The binder covers a stretch of β-strands and their adjoining loops on its target, a VOC domain-containing protein from Paenibacillaceae. This surface mixes aromatic rings and small hydrophobic side chains with polar and charged groups.

Target sequence: MTSKEVNVATQSFEIKKVINCCIPVVNVKESAEWYVKHLGCKYEGELTEDHTFLRLSSGPDLDLIRVDEVKQLSQNGWVIPVINFHCDDAKALHKHLKENGVLIEEIVDHSWVGFSFEMYDLNGNKIIVWQANF

The starting design is a helical minibinder of 70 residues: SLFEFLDENYDAEELEKIRQLLIKIGKEIYEAMKADPSVSDSEAIRFFQILFWVLTTINSMIRQKEKEAQ

Computed backbone of the complex, before any changes:
């Protein structure tokens, strides 16, 4: 019995990577324009009334999927974000978003850990943005 | 759950003190992990990510409690 046989067996059950992250939206075109304009996403492939992919500089694509109504999930006194993003400069991004009328909460200083802030997309989906200082 | 317990037992001011305590203690732990040759970089990064998630969630709870007190 060899270690290669054990490794092959365990590899057959592995999830490899995230293909895309689904975000519910009520209007695909308007929402895609919002994400491109405010968060610097890029169009990727066909935009239809039912969905579109948006590309980030790294990681999986977003998949904006049409729904009739966006509903927030909440638990224990807080709303669960649909996604957390990383950025290189939270203070600059926060200022930019606020100046452009995005619904955004105060920036939070976590000292040596970094900065974060909460924001909402066009549809009321909660998003948290992190700047990690590592 | 941890967040259910925190929500039920602490107000916004107390949660802010807990957030600050976790920042302080977390730094000591992270620096010890980075200095320990038996701890991989990925293990230290995982600790950092978990800490960040806990801190941001506590802050969300604080903001909700502040809104409800208004």
């Amino acid at each position: 019995m060899t270690s290669k046989e054990v490794n092959v067996a365990t590899q057959s059950f592995e999830i490899k990577k995230v293909i895309n992250c689904c975000i519910p939206v009520v209007n695909v075109k308007e929402s895609a324009e919002w994400y491109v304009k405010h968060l610097g996403c890029k169009y990727e492939g066909e935009l239809t009334e039912d969905h579109t992919f948006l590309r980030l500089s790294s990681g999986p694509d977003l998949d904006l999927i049409r729904v009739d109504e966006v509903k927030q999930l909440s638990q224990n006194g807080w709303v669960i974000p649909v996604i957390n993003f990383h950025c290189d400069d939270a203070k600059a991004l926060h200022k930019h978003l606020k100046e452009n009328g995005v619904l955004i909460e105060e920036i939070v200083d976590h000292s040596w850990v970094g900065f974060s802030f909460e924001m909402y997309d066009l549809n009321g989906n909660k998003i948290i943005v992190w700047q990690a200082n590592f | 759950s941890l967040f259910e317990f925190l929500d039920e037992n602490y107000d916004a001011e107390e949660l802010e003190k807990i957030r600050q305590l976790l920042i302080k203690i977390g730094k000591e732990i992270y620096e010890a992990m980075k200095a320990d040759p038996s701890v991989s970089d990925s293990e230290a990064i995982r600790f950092f990510q978990i800490l960040f998630w806990v801190l941001t969630t506590i802050n969300s709870m604080i903001r909700q409690k502040e809104k409800e007190a208004q």

Its second and third helices make most of the contacts. Each candidate adds mutations to the running best, which at first is this starting design. All structures here are computed rather than measured, as is every verdict on whether binding rises, falls or holds.

## Candidate 1: R19H+N59L+R63K

R19H+N59L+R63K is strongly disfavored by the calculation. In the starting binder, Arg19 hydrogen-bonds to the target's His110 and Asp109 backbone, Asn59 rests against target Val108, and Arg63 grazes target Glu105 through Val108. The mutant cannot be placed reliably on the target, so there are no new contacts to explain the loss.

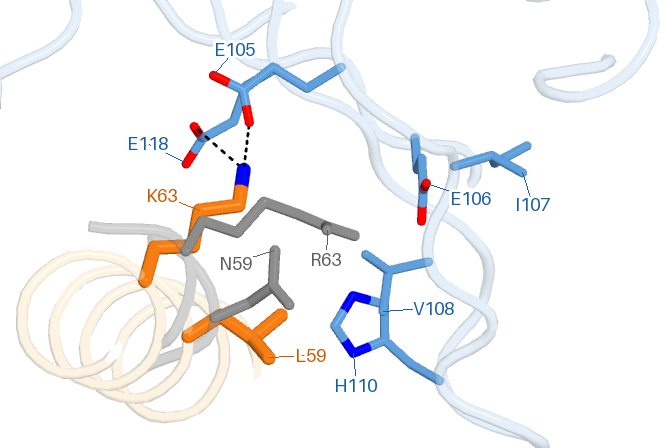
R63K and N59L near target Glu105, Val108 and Glu118, with old side chains in gray, new ones in orange and target residues in blue. Each close-up shows one of several predicted models, with close polar atoms joined by dashes; the description keeps to bonds found in a majority of the models.

## Candidate 2: F3L+L51E+R63K

With F3L+L51E+R63K, the modelled interaction gets weaker. The binder's Leu51 lies against target Trp112 and Val113, whereas glutamate keeps only the tryptophan contact. Binder position 3 still skims target Asn76, and Lys63 settles against target Glu105. Putting a charge on a hydrophobic patch is a plausible cost, though L51E is not tested alone.

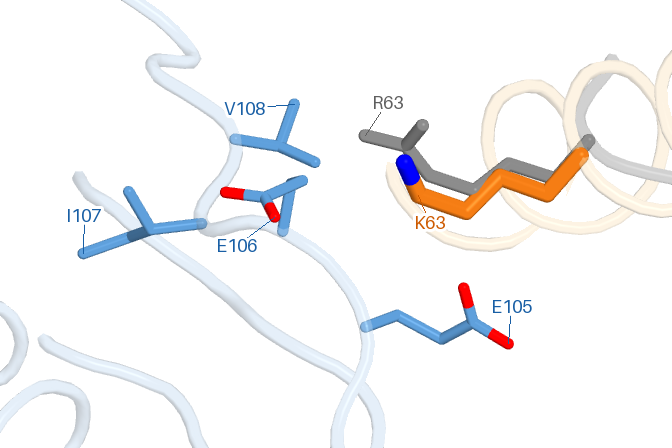
R63K beside target Glu105 through Val108.

## Candidate 3: G26L+R63D+Q64N

The calculation disfavors G26L+R63D+Q64N. Binder position 26 still only brushes target Trp112, and position 64 stays against target Gly77. The clearest difference is that Asp63 brings a negative charge close to the target's Glu118, which suggests repulsion.

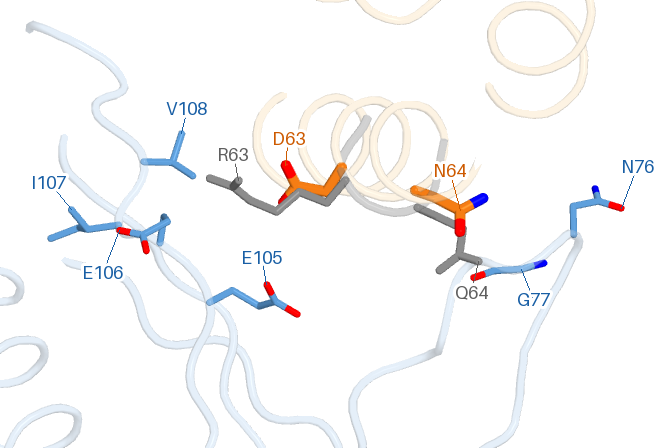
R63D and Q64N with target Asn76, Gly77 and Glu105 through Val108.

## Candidate 4: R19M

R19M weakens the modelled interaction. Methionine is long and flexible like arginine, but its side chain cannot donate hydrogen bonds. The bonds to target His110 and the Asp109 backbone disappear with no lasting contact in their place, and the binder's Phe52 also loses touch with His110. Arginine's polar tip appears to be what counts here.

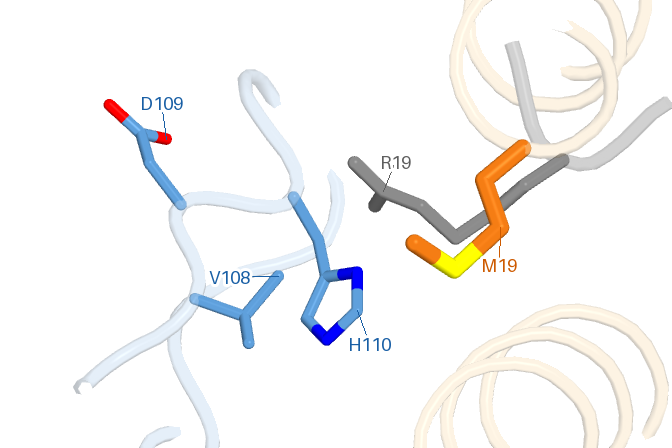
R19M next to target Val108, Asp109 and His110.

## Candidate 5: F52G

F52G is disfavored by the calculation. The binder's Phe52 spreads over a broad target patch that includes His110, Val113, Trp130 and Ala132, and glycine leaves only glancing contacts. Binder Phe48 loses target Ala132 as well. The binder's Thr56 gains packing against target Ile128 and a hydrogen bond to Trp130, apparently too little to make up for the missing ring.

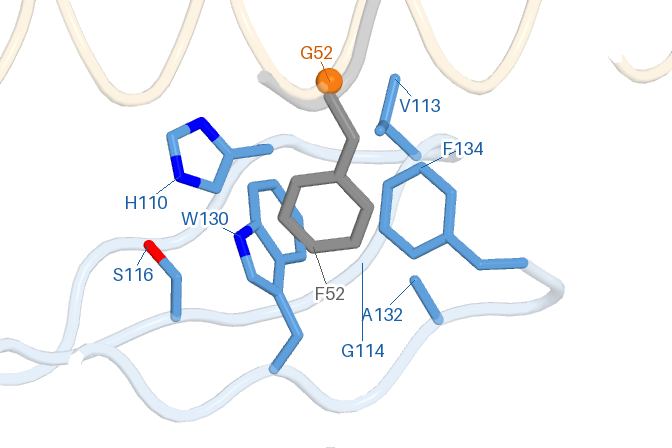
F52G amid target His110, Val113, Trp130 and Ala132.

## Candidate 6: F52M+T57R

With F52M+T57R, the modelled interaction gets stronger, and this becomes the running best. The binder's Met52 covers less than phenylalanine did but keeps target Trp130 and Ala132, while Arg57 takes over threonine's contact with target Trp78. Binder Thr56 gains the same contacts as with F52G.

Methionine may let Thr56 settle in while still supplying hydrophobic bulk, and arginine can pair well with an aromatic ring. Either mutation, or both, could account for the gain.

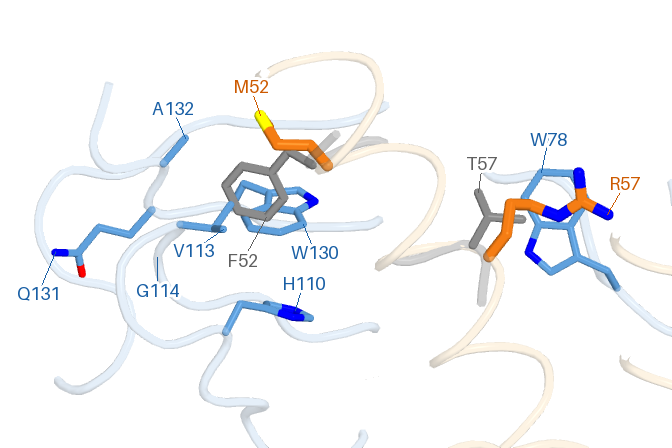
F52M and T57R with target Trp78, Val113, Trp130 and Ala132.

## Candidate 7: K27I+M52Q+R63H

K27I+M52Q+R63H makes the modelled interaction much weaker. Binder position 27 stays on target Trp112, and His63 gains a hydrogen bond to target Glu105. Gln52 keeps the target's Trp130 and trades Ala132 for Phe134. Burying a polar amide among these rings may be costly, but the contacts alone do not explain so large a drop.

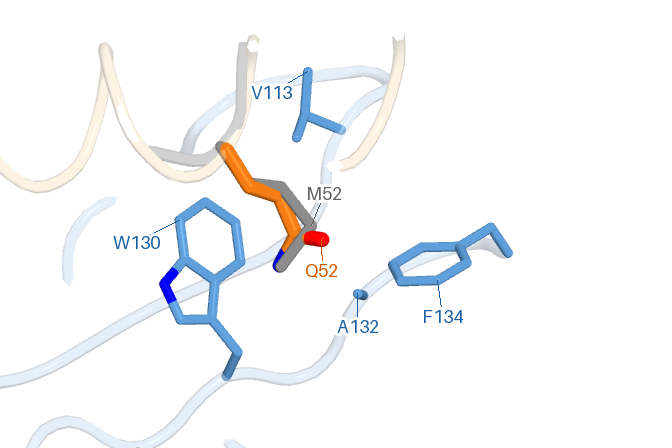
M52Q among target Val113, Trp130, Ala132 and Phe134.

## Candidate 8: K67H

K67H leaves the modelled interaction about the same and is not carried forward. The binder's Lys67 forms a salt bridge with target Glu105, which the shorter histidine scarcely reaches. This ion pair seems to add little, as is common when water competes for the charges.

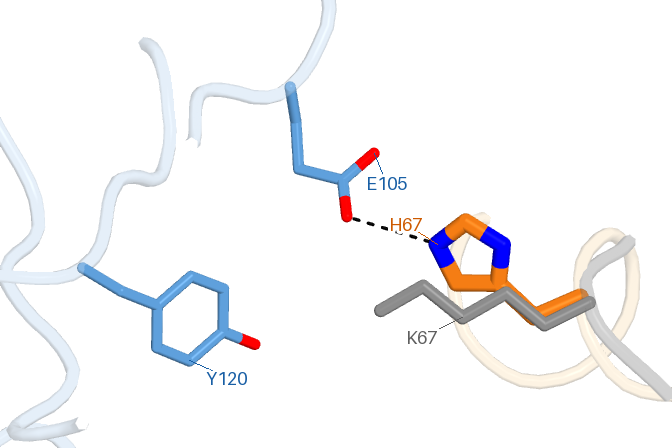
K67H near target Glu105 and Tyr120.

## Candidate 9: S60A

The calculation is essentially indifferent to S60A, so the running best keeps serine. The binder's Ser60 hydrogen-bonds to target Trp78 and Glu118, while alanine only brushes them, and binder Thr56 slips off target Ile128. Serine's bonds may do little more than repay the cost of taking its hydroxyl out of water.

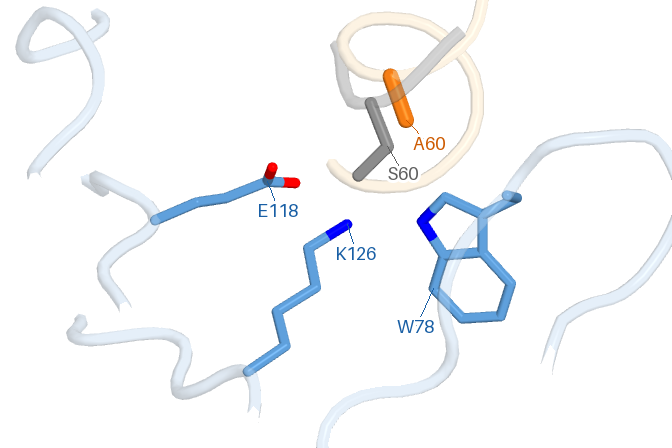
S60A with target Trp78, Glu118 and Lys126.

## Candidate 10: R19K+K27W+S60A

The modelled interaction gets far weaker with R19K+K27W+S60A. The binder's Lys19 loses arginine's hydrogen bonds and merely grazes target Val108. Trp27 stays against target Trp112, and Ala60 again gives up serine's bonds, although binder Arg63 gains a salt bridge to target Glu118.

Since S60A alone is neutral, suspicion falls on the other two mutations. In this model, a positive charge at position 19 is not enough to reproduce arginine's contacts.

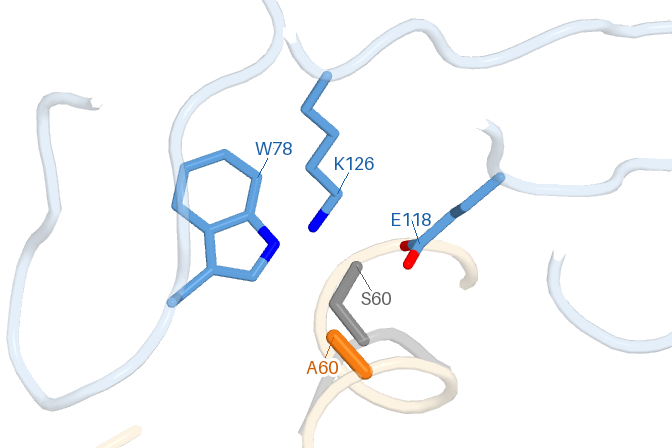
S60A, one of this candidate's mutations, beside target Trp78, Glu118 and Lys126.

## Candidate 11: Q20R+I23A+K67Y

Q20R+I23A+K67Y is heavily disfavored by the calculation. The binder's Ala23 keeps its backbone hydrogen bond to target Trp112 but loses isoleucine's packing against His110. Position 20 has no stable contact either way, Tyr67 drops the salt bridge, and binder Thr56 loses its bond to target Trp130. Because K67H gives up the same salt bridge harmlessly, the lost bulk at position 23 is the likelier cause.

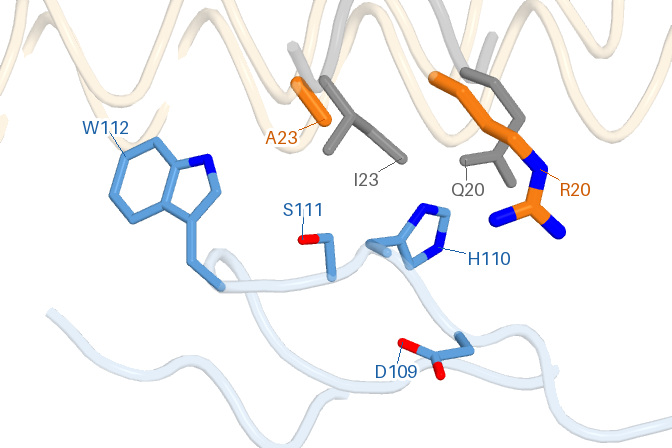
I23A and Q20R along target Asp109 through Trp112.

## Candidate 12: L55N

L55N greatly weakens the modelled interaction. The binder's Leu55 nestles against target His110 and Val113, whereas asparagine keeps only a faint touch on His110. Neighboring Thr56 also loses its hold on target Ile128 and Trp130. Leucine and asparagine branch similarly, so this single mutation points to a need for hydrophobic surface here.

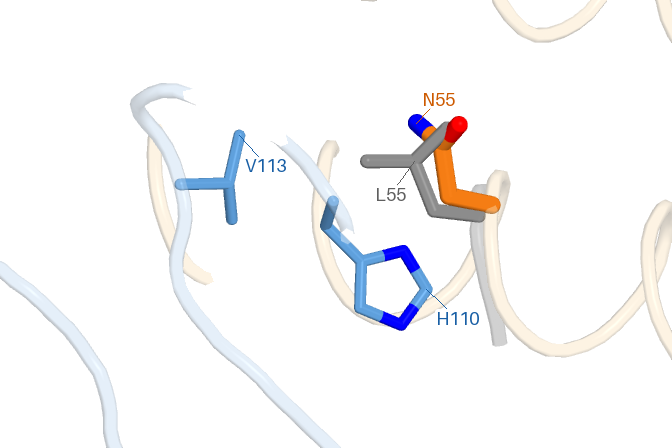
L55N facing target His110 and Val113.

## Candidate 13: N59A

N59A is favored by the calculation and joins the running best. Alanine keeps asparagine's contact with target Val108, and one helical turn away the binder's Arg63 now forms salt bridges with target Glu105 and Glu118. A small, helix-friendly side chain suits the valine and may give the arginine room to reach both acids. The bulkier leucine appears only in candidate 1, where other mutations obscure its effect.

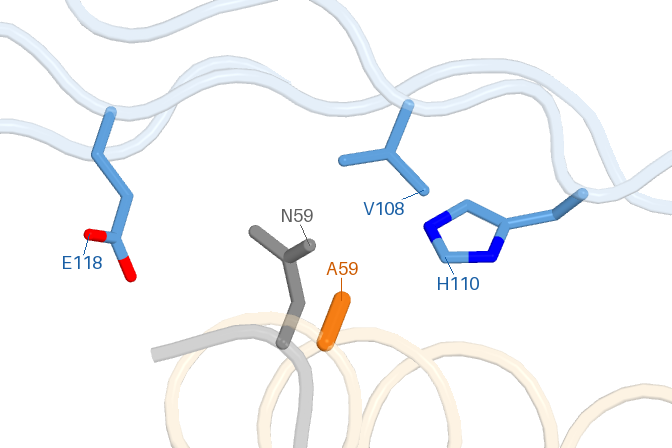
N59A near target Val108, His110 and Glu118.

## Candidate 14: K27Y+L55M+Q64E

The calculation disfavors K27Y+L55M+Q64E. The binder's Tyr27 still meets target Trp112, Met55 retains target His110 and Val113, and Glu64 loses only a marginal contact with target Gly77. These small shifts offer no clear explanation. Methionine might fit less snugly than leucine, or the more negative binder might suit this acidic site less well.

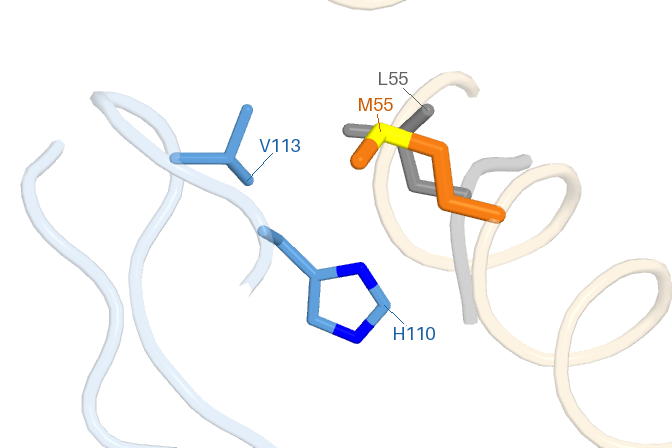
L55M against target His110 and Val113.

## Candidate 15: I23N+G26V+Y30W

With I23N+G26V+Y30W, the modelled interaction becomes much weaker. Yet new contacts appear: the binder's Asn23 adds hydrogen bonds to target Trp112 and the His110 backbone, Val26 presses on Trp112, and Trp30 extends to target Phe134. What disappears is Ile23's hydrophobic contact with His110, as in candidate 11. That shared loss is suggestive, although crowding around the target's tryptophan could also contribute.

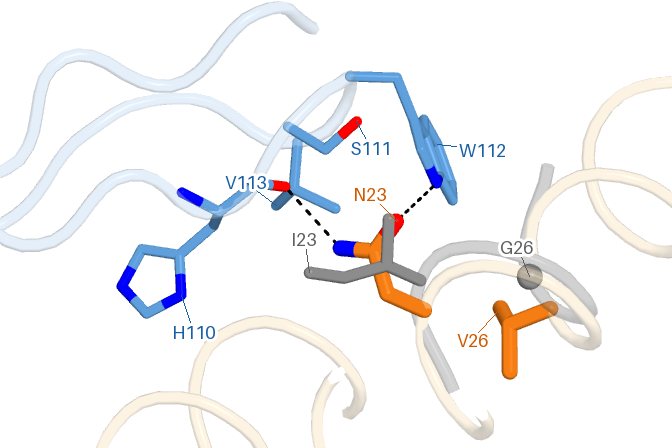
I23N and G26V beside target His110 through Val113.

## Candidate 16: R19I+F48L+R63L

R19I+F48L+R63L is disfavored by the calculation. On the binder, Ile19 loses arginine's hydrogen bonds, and Leu63 touches target Glu105 but can form neither salt bridge. Leu48 keeps target Trp112 and Phe134 while giving up Val113, Ala132 and Asn133. Any of these losses could matter, and a new hydrogen bond from binder Glu4 to target Asn76 does not appear to offset them.

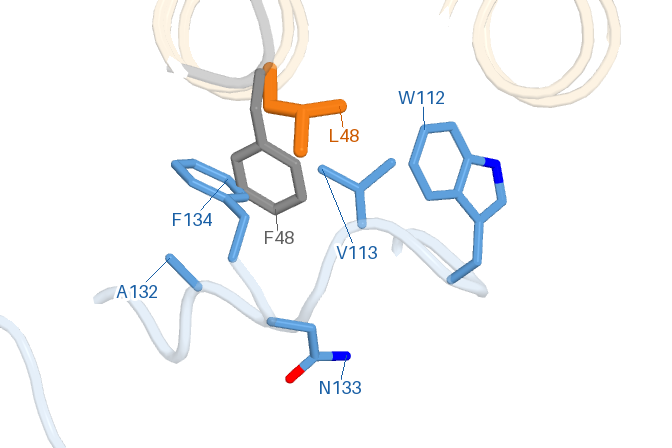
F48L with target Trp112, Val113 and Ala132 through Phe134.

## Candidate 17: D11N+F48Y+K67R

D11N+F48Y+K67R strengthens the modelled interaction, and all three mutations are carried forward. The binder's Tyr48 preserves phenylalanine's packing and adds hydrogen bonds to the backbone of target Val113 and Asn133. Arg67 maintains the salt bridge to target Glu105, Asn11 sits in a binder loop with no lasting target contact, and binder Glu4 gains a bond to target Asn76.

The tyrosine hydroxyl is an appealing explanation, since it adds polar contacts without sacrificing the ring, but no candidate isolates it.

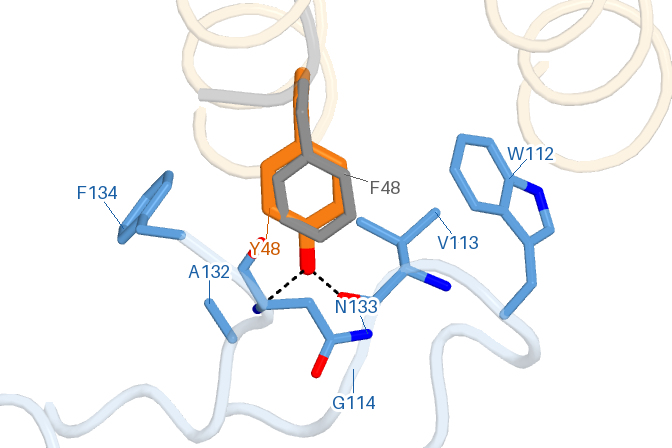
F48Y among target Trp112, Val113, Asn133 and Phe134.

## Candidate 18: S60G+R63L

The modelled interaction gets weaker with S60G+R63L. The binder's Gly60 lacks serine's hydrogen bonds to target Trp78 and Glu118, and Leu63 forfeits the salt bridges to target Glu105 and Glu118. The earlier tolerance of S60A suggests that the arginine is the greater loss, though glycine may also loosen the helix.

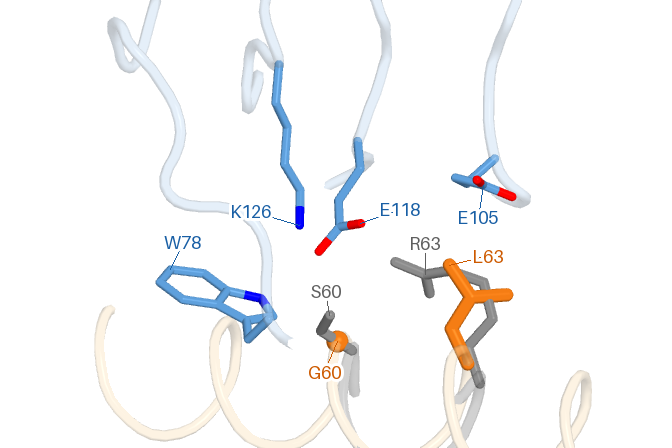
R63L and S60G with target Trp78, Glu105, Glu118 and Lys126.

## Candidate 19: Q49K+T56P

Q49K+T56P makes no appreciable difference in the calculation, and the running best stands. Binder position 49 stays against target Phe134. Pro56 exchanges threonine's contact with target Ile128 and hydrogen bond to Trp130 for packing against His110 and Trp130. Nearby, binder Met52 shifts from target His110 and Val113 toward Phe134, and binder Trp53 leaves Trp130. Gains and losses may cancel, although proline usually strains a helix.

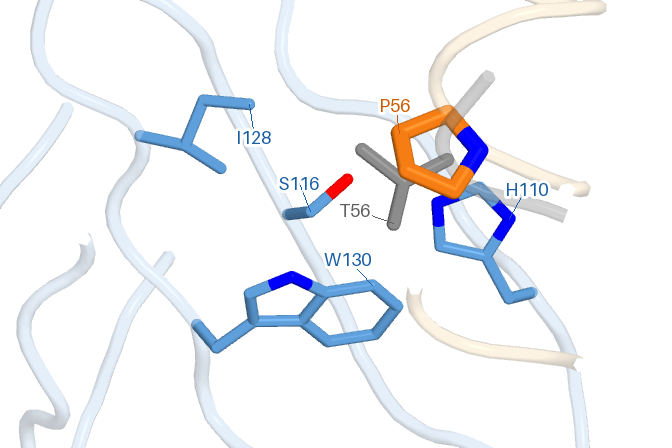
T56P near target His110, Ser116, Ile128 and Trp130.

## The overall best

Candidate 17 is the best design, carrying D11N+F48Y+F52M+T57R+N59A+K67R. Its modelled interaction is far stronger than that of the starting design, and its interface is predicted with confidence.

Final sequence: SLFEFLDENYNAEELEKIRQLLIKIGKEIYEAMKADPSVSDSEAIRFYQILMWVLTRIASMIRQKEREAQ

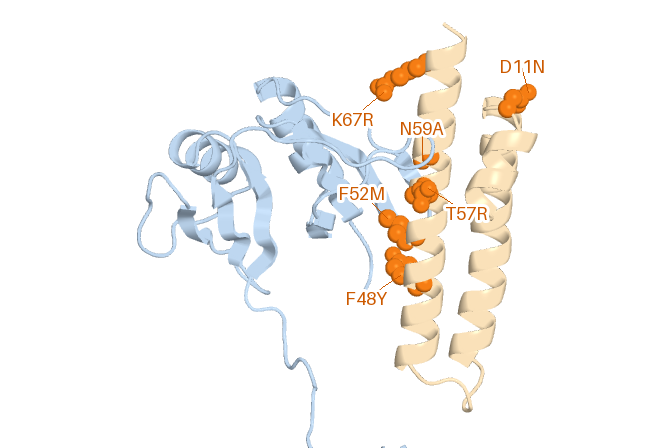
The whole final complex, with the target in pale blue, the binder in pale orange and side chains that differ from the start as orange spheres.

## What this target wants

The predictions favor a hydrophobic center laid over the target's His110, Trp112, Val113 and Trp130. Single mutations support leucine at binder position 55 and a sizable side chain at 52, where the best design has methionine, introduced together with Arg57. Combined mutations suggest keeping the binder's Ile23 and Leu51, along with an aromatic ring at 48, where tyrosine also bonds to the target's backbone.

Around that center, the calculation favors arginines. The binder's Arg19 makes hydrogen bonds to target Asp109 and His110 that methionine, isoleucine and lysine do not reproduce. With a small alanine at binder position 59, Arg63 bridges target Glu105 and Glu118. The binder's Ser60 hydroxyl and the salt bridge at 67 look more dispensable.

The changes to avoid, on these predictions, are polar or charged side chains in the hydrophobic center, trimming that center to glycine or alanine, and negative charge near the target's glutamates. Added hydrogen bonds look most promising when the hydrophobic packing around them stays intact.